Q: The target is a G-protein-signaling modulator 2-like protein from Acropora, and the binder is a nanobody. Residues are numbered straight along each chain.
Target sequence: MDDQKFISHGRDFYLLDDFKKAIEYQEKQLKTAIEIGDRDGEGKAYGNLGNAYHSLGEYRKATEYFEKALKTAMEIGDRRGEGEAYGNLGNVNDSLGDSQKAIEYHEKHLKIAIEVGNFDGEGKPMETSVMLTNQLVTIGKPMSIMKKR
Starting nanobody: QVQLVESGGGLVQAGDSLRLSCAASGRTSSLHVNGWFRQALGKEREFVAVISLTGDITYYTDSVKGRFTISRDNAKNTVYLQMNSLKPEDTAVYYCARGSYSSLSVGNVFRSFDYWGQGTQVTVSS

Computed backbone of the complex, before any changes:
């Protein structure tokens, strides 16, 4: 019988080795960001580590990293990063079954989305290629955000 | 999957009121956000209003602030848009939309919404 193990993430299945490699990569990125004083990179590395542990089902570790990402975003005035951290904290609490905390964090995320102008201006249907690109950016890099009006 | 059905549209005079309803059916998530959008003939679809799951957070596009009210009845899985003091420029097809909180985006507003109704026509004559 194979020793391989799989984790479901939405409709996709992943090998455990892929998440462990992602963690090793992000730990290196975190160490470098701290050494050179890159606070933005530090916060993004925390977020990526939180996502990796969340996908592994290690929700306590995921929560710790998302809280570090939140703290970093708040310290450097990164409102969009703060919103993303609240969304991630909401998701991990949903996975933990704590619906009250999940709702509290998600509504903090919504408030920030309103504040940064996510709902302002005319909307256009998003193209399929942009949706795929945004997924890849979320895994490896923060999304670029343009405030309108 | 979730299905959304709008109702309550029609032809009215300027100054009149209408109440739109958006009934949700199918597999409903407990953690979601709802919105109303509209599309006038020859124009792109635009955001009108958004409401949080609890109803405690609402937000409106500037042109409807003070005239339109979004609300929800979670026991009925229904979201409403009360439209008061209607103007000819409010003439459009109105769409309700629903997204999970996990789909919230700080980019294009349409990315935050996964499910869309087929629309209901509102026509306001002068």
């Amino acid at each position: 019988m194979d020793d391989q193990k799989f984790i479901s993430h939405g409709r996709d299945f992943y090998l455990l080795d892929d998440f462990k490699k992602a963690i090793e990569y992000q730990e290196k990125q975190l160490k470098t960001a701290i050494e050179i004083g890159d606070r933005d990179g530090e916060g993004k590395a925390y977020g990526n580590l939180g996502n990796a542990y969340h996908s592994l089902g290690e929700y306590r570790k995921a929560t710790e990293y998302f809280e570090k990402a939140l703290k970093t975003a708040m310290e450097i005035g990164d409102r969009r990063g703060e919103g993303e951290a609240y969304g991630n904290l909401g998701n991990v609490n949903d996975s933990l079954g704590d619906s009250q905390k999940a709702i509290e964090y998600h509504e903090k995320h919504l408030k920030i989305a309103i504040e940064v102008g996510n709902f302002d201006g005319e909307g256009k249907p998003m193209e399929t290629s942009v949706m795929l690109t945004n997924q890849l950016v979320t895994i490896g890099k923060p999304m670029s955000i343009m405030k309108k009006r | 999957q979730v299905q959304l059905v709008e109702s309550g549209g029609g032809l009215v005079q300027a100054g009149d009121s209408l109440r739109l309803s958006c009934a949700a059916s199918g597999r409903t998530s407990s953690l979601h956000v709802n919105g109303w959008f509209r599309q006038a003939l020859g124009k792109e679809r635009e955001f009108v209003a958004v409401i949080s799951l609890t109803g405690d957070i609402t937000y409106y596009t500037d042109s409807v602030k003070g005239r339109f009210t979004i609300s929800r009845d979670n026991a009925k899985n229904t979201v409403y848009l009360q439209m008061n003091s209607l103007k000819p420029e409010d003439t459009a097809v109105y769409y309700c939309a629903r997204g999970s909180y996990s789909s919230l985006s700080v980019g294009n507003v349409f990315r935050s919404f996964d499910y869309w109704g087929q629309g209901t026509q509102v026509t306001v004559s002068s």
The structures and binding effects discussed here all come from structure-based prediction; none has been measured. The first mutant is G99I, in CDR3. What does Gly99 do, and how does the substitution fare?

A: The binder's Gly99 has no steady contact with the target. The mutant ranks level with the starting design, which remains the best design so far. Ile99 makes no steady contact either, though the pose shifts: the binder's Val106 gains packing on the target's Gly83 and Phe110 on Phe119, while Ser52 loses its packing on Glu107. The larger nonpolar side chain probably acts only indirectly, with gains and losses roughly cancelling.

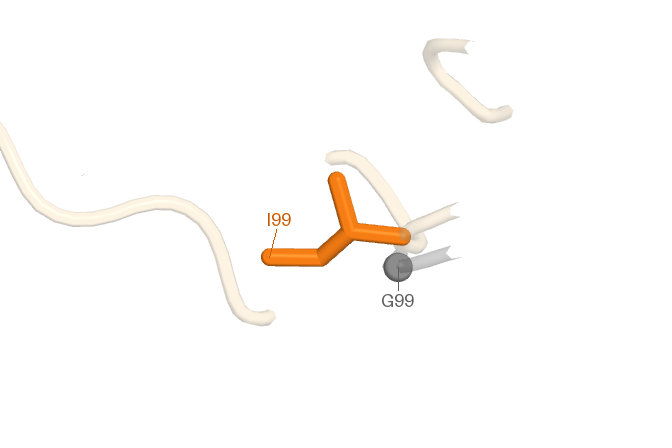
G99I, with the old side chain in gray, the new one in orange and the target in blue; no target residue is close enough to be drawn. Throughout, dashed lines are the polar contacts of just the one model drawn; a bond that most other predictions lack is treated as absent in the text.

Q: Next, from the same starting design, comes D56G/I57V/G99I. What do the two CDR2 residues touch?

A: Asp56 sits close to the target's Glu107, an acid near an acid. Ile57 packs on the target's Glu107, Leu110 and Lys111. Gly99 is again free of steady contacts. The mutant is computed to be neither favorable nor unfavorable, so nothing is carried forward. Gly56 has only a marginal contact with Glu107, and Val57 keeps Leu110 and Lys111 but not Glu107. One possible reading is that relief from the like charges is offset by the smaller residue at 57, but the group cannot show this.

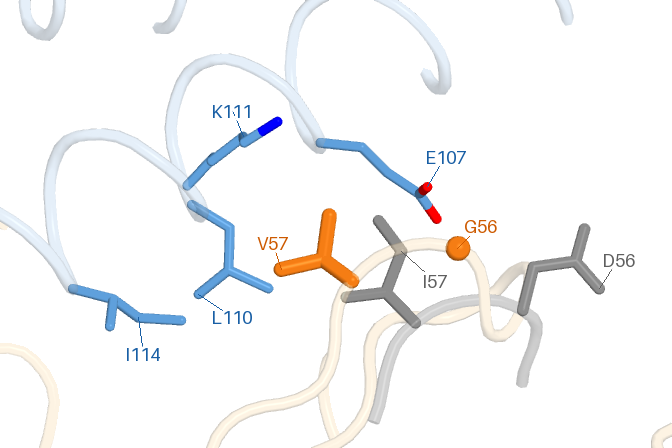
D56G and I57V in CDR2, with the target's Glu107, Leu110, Lys111 and Ile114 drawn.

Q: What if D56G is paired instead with S100D in CDR3, still on the starting design?

A: Asp56 is the residue with its charge near the target's Glu107; Ser100 has no steady contact. This mutant is a better predicted binder, so D56G/S100D becomes the best design so far. Neither Gly56 nor Asp100 holds a steady contact. Around them, Tyr101 gains packing on Glu107 and Val106 on Gly83 and Glu84, while Ile57 loses Leu110 and Val109 loses Phe119. Removing a negative charge near Glu107 may help, but D56G brought no gain in its earlier company, and the contacts do not separate its effect from that of S100D.

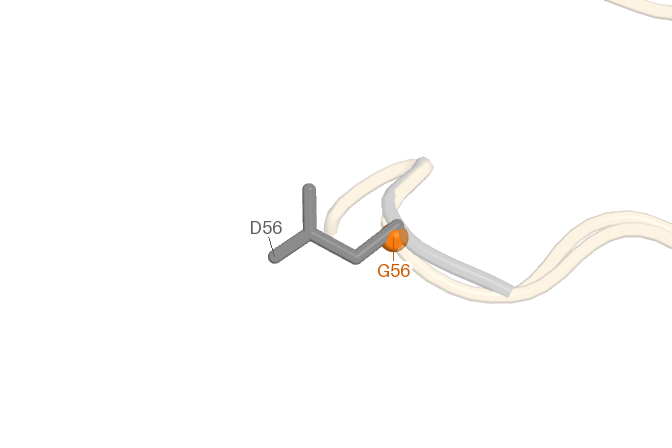
D56G, with the old binder laid onto the new pose; no target residue is close enough to be drawn.

Q: On that design, consider V33A/I57V/G99I, which adds a CDR1 position to two substitutions already seen. What is there beforehand?

A: Val33 packs on the target's Leu110, and Ile57 now packs on Glu107 and Lys111. Gly99 touches nothing steadily. The mutant ranks higher, and all three substitutions are carried forward. Ala33 has only slight contact with Leu110, while Val57 packs on Leu110 and Lys111. Leu104 gains packing on His109, and Val106 loses Glu84. Less bulk at 33 and 57 may let the loops settle better around Leu110, but no single substitution can be credited.

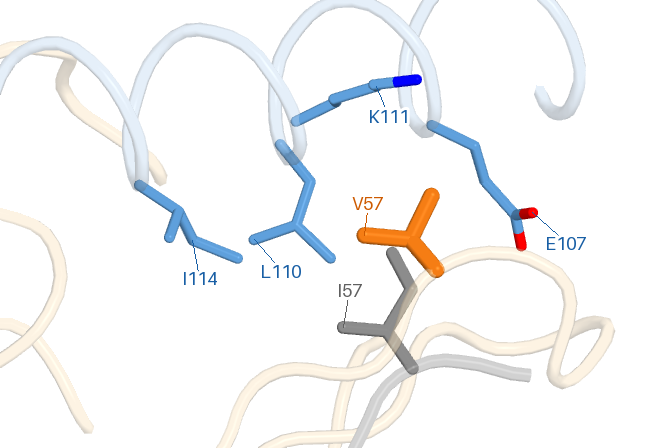
I57V in CDR2, with the target's Glu107, Leu110, Lys111 and Ile114 drawn.

Q: Now L31V/V57F/V106F, on the best design so far. This spans CDR1, CDR2 and CDR3. What do the old residues hold?

A: Leu31 packs on the target's Ala102 and Ile103, Val57 on Leu110 and Lys111, and Val106 on Arg80, Gly83 and Val116. The mutant is a much poorer predicted binder, and the best design so far stands. Yet contacts are mostly kept or extended: Val31 retains Ile103 but loses Ala102, Phe57 adds Ile114, and Phe106 adds Ile112 and Ala113. Val109 also gains Ile114. Two bulky aromatics may be costly to fit, but the contacts do not explain so large a drop or say which substitution causes it.

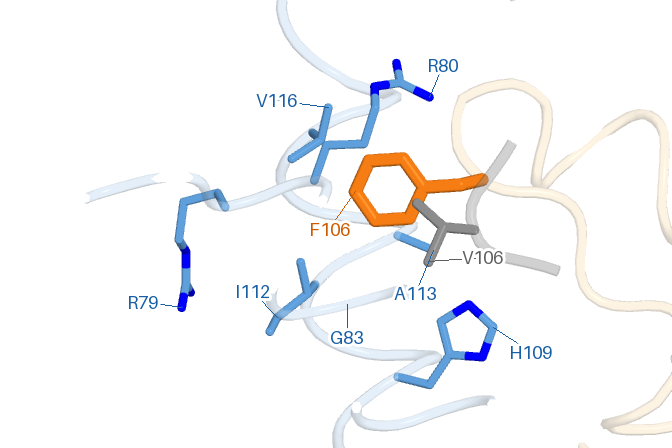
V106F in CDR3, with the target's Arg79, Arg80, Gly83, His109, Ile112, Ala113 and Val116 drawn.

Q: What about S30G alone, in CDR1?

A: Ser30 has no steady contact with the target. The substitution leaves the predicted ranking essentially unchanged and is not adopted. Gly30 makes no steady contact either, although the pose shifts somewhat. A small residue replaces another small one away from the contacts, which probably explains the near-neutral result.

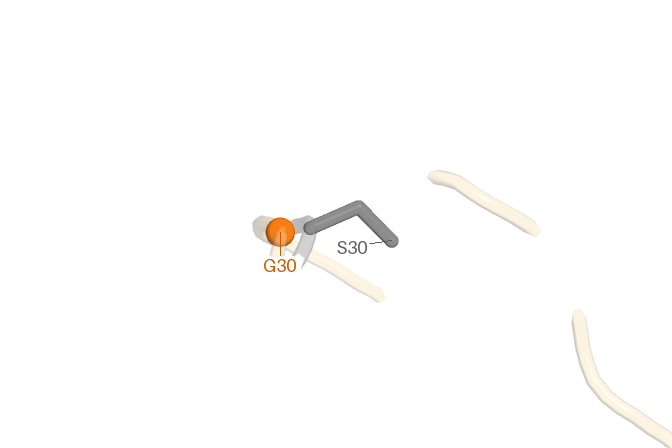
S30G, with the old binder laid onto the new pose; no target residue is close enough to be drawn.

Q: T54S/V109I makes two modest changes, one in CDR2 and one in CDR3. What are the original roles?

A: Thr54 hydrogen-bonds to the target's Glu107 through both its backbone and its side chain, and also packs on it. Val109 packs on Ala113. The mutant ranks about even with the best design so far, which is kept. Ser54 retains both kinds of hydrogen bond but not the packing, and Ile109 still packs on Ala113. Elsewhere, Val50 gains Ile114, while Leu31 loses Ala102 and the hydrogen bonds from Leu53's backbone and from Tyr101 to Glu107 disappear. Keeping a hydroxyl at 54 and a nonpolar side chain at 109 probably preserves most of what matters at these two positions.

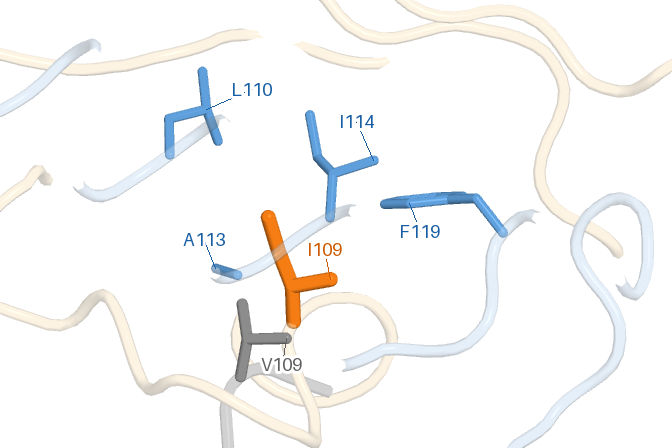
V109I in CDR3, with the target's Leu110, Ala113, Ile114 and Phe119 drawn.

Q: Y101W swaps one aromatic for another in CDR3. What does Tyr101 contribute?

A: It packs on the target's His106 and Glu107 and hydrogen-bonds to Glu107. The substitution is computed to be unfavorable, so Tyr101 stays. Trp101 still packs on both residues, but without the hydrogen bond. Leu53's backbone hydrogen bond to Glu107 and Val106's packing on Val116 are also lost, while Arg111 gains Pro125. Trading tyrosine's hydroxyl for a larger ring system may be the problem. The missing hydrogen bond alone is a weak explanation, since T54S/V109I lost it too without falling in rank.

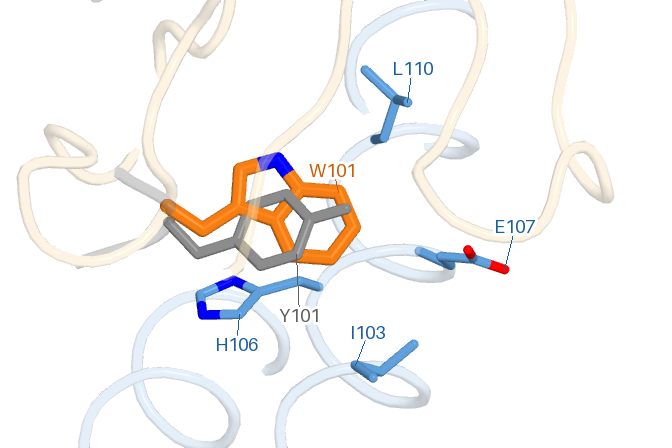
Y101W in CDR3, with the target's Ile103, His106, Glu107 and Leu110 drawn.

Q: And L104V, also in CDR3?

A: Leu104 packs on the target's His109 and Leu110. The mutant shows no real predicted difference from the best design so far, so leucine is retained. Val104 packs on the same two residues. Both side chains are nonpolar, and the slightly smaller one seems to suffice.

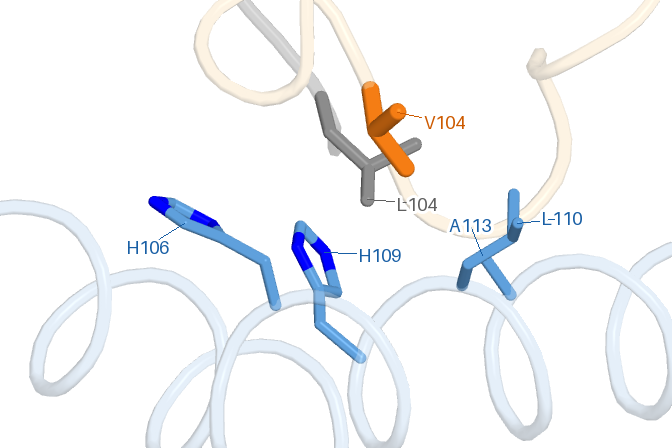
L104V in CDR3, with the target's His106, His109, Leu110 and Ala113 drawn.

Q: L31N/L104D/R111Y changes polarity more sharply, at one CDR1 and two CDR3 positions. What is at stake?

A: Leu31 packs on the target's Ala102 and Ile103, and Leu104 on His109 and Leu110. Arg111 has no steady contact. The mutant ranks far lower and is set aside. The binder now sits in a different pose: Asn31 packs on His106, Asp104 has no steady contact, and Tyr111 packs on His109 and Leu132 and hydrogen-bonds to His109. Putting polar or charged groups where two leucines had packed likely undermines the original arrangement, though the three effects cannot be separated.

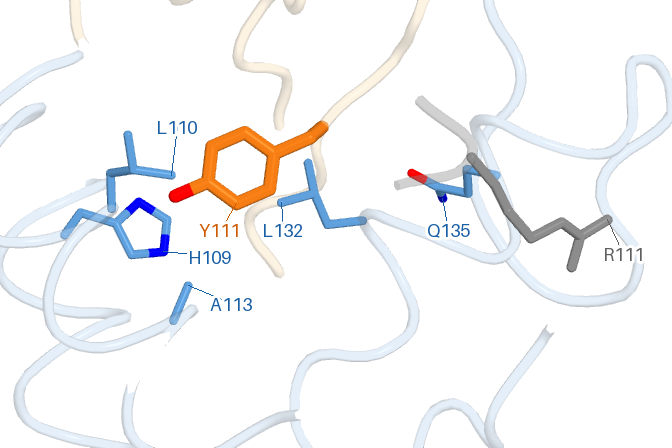
R111Y, with the old binder laid onto the new pose and the target's His109, Leu110, Ala113, Leu132 and Gln135 drawn.

Q: Take S112D next, a single substitution late in CDR3. Does Ser112 touch the target?

A: Not steadily. The mutant ranks higher than its parent, and S112D joins the best design so far. Asp112 has no steady contact either. Instead, Val109 gains packing on the target's Ile114, and Phe110 on Gly117 and Asn118, while Leu31 loses Ala102 and Val106 loses Gly83. The added negative charge may act indirectly by shifting the loop, but the contacts do not show how.

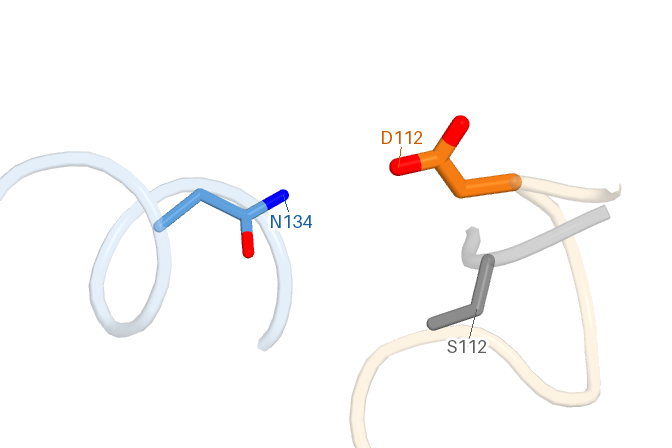
S112D, with the old binder laid onto the new pose and the target's Asn134 drawn.

Q: On this updated design, S52R/V57A/G107T alters two CDR2 positions and one in CDR3. What do they do beforehand?

A: Ser52 hydrogen-bonds to the target's Glu107 and packs on it. Val57 packs on Leu110 and Lys111, and Gly107 has no steady contact. The mutant is a far poorer predicted binder and is rejected. The prediction does not settle on a reliable placement, so no new contacts can be described. Arginine's charge is opposite to that of Glu107, but its size may not suit a place held by small serine. Alanine also offers less nonpolar surface at 57, and the blame cannot be divided.

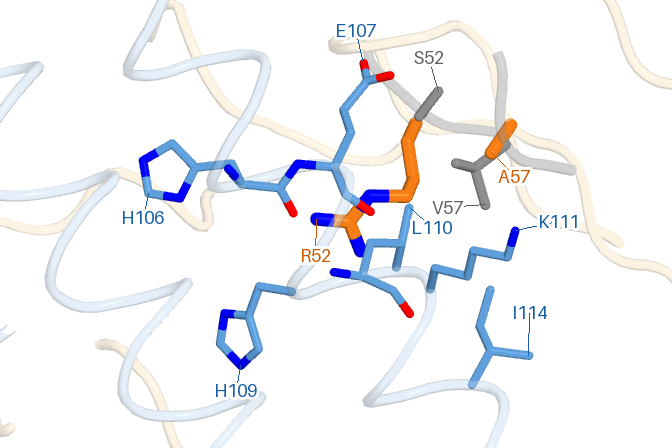
S52R and V57A laid onto the earlier design's pose, with the target's His106, Glu107, His109, Leu110, Lys111 and Ile114 drawn.

Q: S52D/F110P keeps the residue at 52 small but makes it acidic, and changes Phe110 in CDR3. What does that phenylalanine touch?

A: Phe110 packs on the target's Ile114, Gly117 and Asn118, while Ser52 has its hydrogen bond and packing with Glu107. The mutant is computed to be strongly unfavorable, and neither substitution is kept. Its binding pose is too uncertain to yield contacts. An acid facing Glu107 should be repelled, and proline lacks phenylalanine's broad aromatic surface; either or both could contribute.

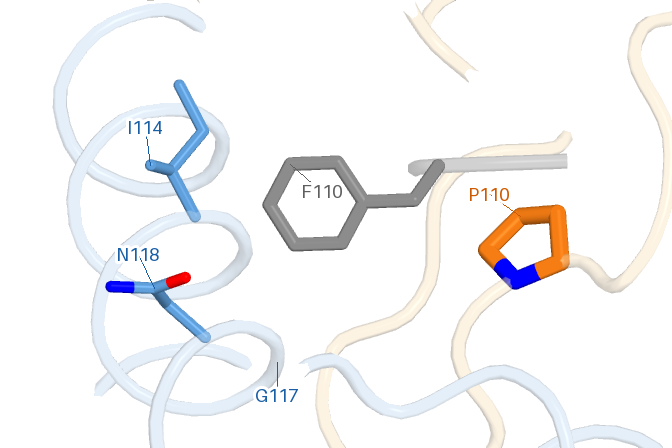
F110P laid onto the earlier design's pose, with the target's Ile114, Gly117 and Asn118 drawn.

Q: L31I isolates the CDR1 position. What does Leu31 touch now?

A: It packs on the target's Ile103. The mutant ranks far lower, so Leu31 remains. Surprisingly, Ile31 packs on more of the target, reaching Ala102, Ile103 and His106. Tyr101 loses its hydrogen bond to Glu107, but that loss was tolerated in T54S/V109I. Leucine and isoleucine match in size and polarity, so the contacts leave this large drop unexplained.

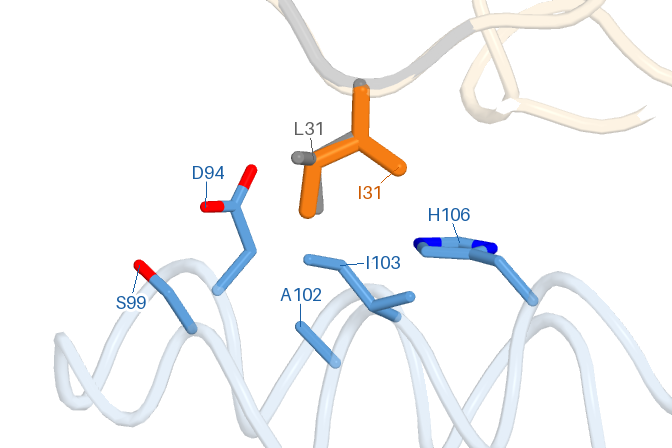
L31I, with the old binder laid onto the new pose and the target's Asp94, Ser99, Ala102, Ile103 and His106 drawn.

Q: Finally, S52W/V57F places two aromatics in CDR2. What do they replace?

A: They replace Ser52, with its hydrogen bond and packing on the target's Glu107, and Val57, which packs on Leu110 and Lys111. This mutant, too, is a much poorer predicted binder, and the best design so far is unchanged. No dependable pose emerges from which to read contacts. Two much larger side chains may crowd this part of the interface, but the pair does not reveal which matters more.

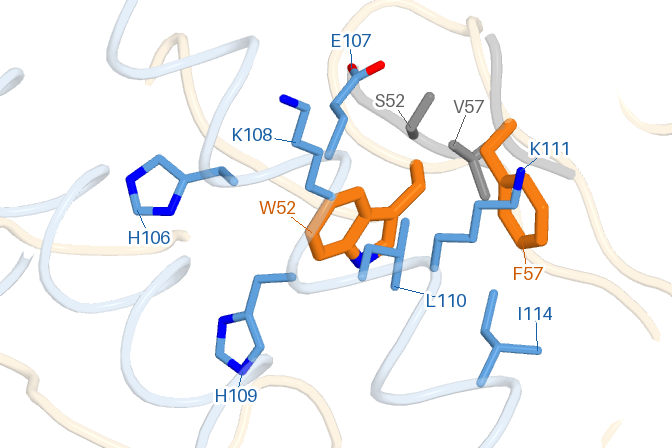
S52W and V57F laid onto the earlier design's pose, with the target's His106, Glu107, Lys108, His109, Leu110, Lys111 and Ile114 drawn.

Q: Which design is the overall best?

A: It carries V33A/D56G/I57V/G99I/S100D/S112D, ranks far higher than the starting design, and has a confidently modelled interface.
Final nanobody: QVQLVESGGGLVQAGDSLRLSCAASGRTSSLHANGWFRQALGKEREFVAVISLTGGVTYYTDSVKGRFTISRDNAKNTVYLQMNSLKPEDTAVYYCARIDYSSLSVGNVFRDFDYWGQGTQVTVSS

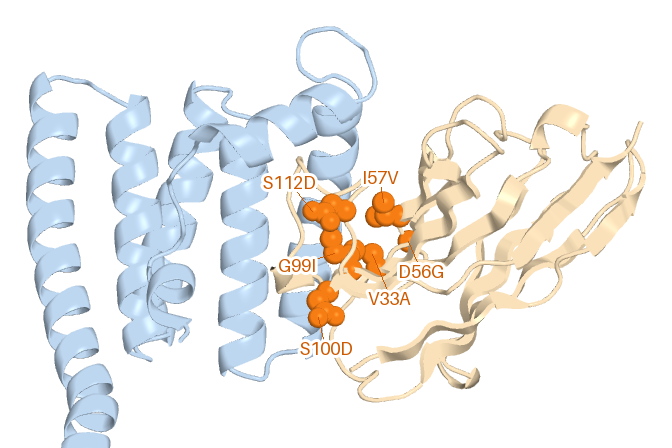
The whole final complex, with the target in pale blue, the binder in pale orange and the side chains that differ from the start as orange spheres.

Q: What does this target want from a binder?

A: The predictions favor small hydroxyl residues facing the target's Glu107. Ser52 and Thr54 both hydrogen-bond to it, and serine also appears acceptable at 54. Arginine, aspartate and tryptophan at 52 all occur in mutants that rank far lower, though always with other substitutions. Tyr101 adds packing on His106 and Glu107 plus a hydrogen bond, and is preferred to tryptophan. An acid at 56 is best avoided near Glu107, although the benefit of glycine is not isolated.

Around these polar contacts, the target favors well-fitted nonpolar side chains. Leu31 packs on Ile103, and even isoleucine is predicted to be much worse there. Position 57 suits valine against Leu110 and Lys111; alanine and phenylalanine appear only in failing combinations. Leucine or valine serves at 104, against His109 and Leu110, whereas aspartate loses that contact in a poorly ranked group. Val106 packs on Arg80, Ala113 and Val116, and enlarging it to phenylalanine is doubtful. Valine or isoleucine is tolerated at 109, near Ala113, and Phe110 covers Ile114, Gly117 and Asn118, so replacing it with proline looks risky.

Residues without direct contact matter too: S112D alone improves the prediction. More contact is not always better, as L31I shows. The predictions favor keeping the Glu107 hydrogen bonds and the close nonpolar fit, then making cautious changes at the edges.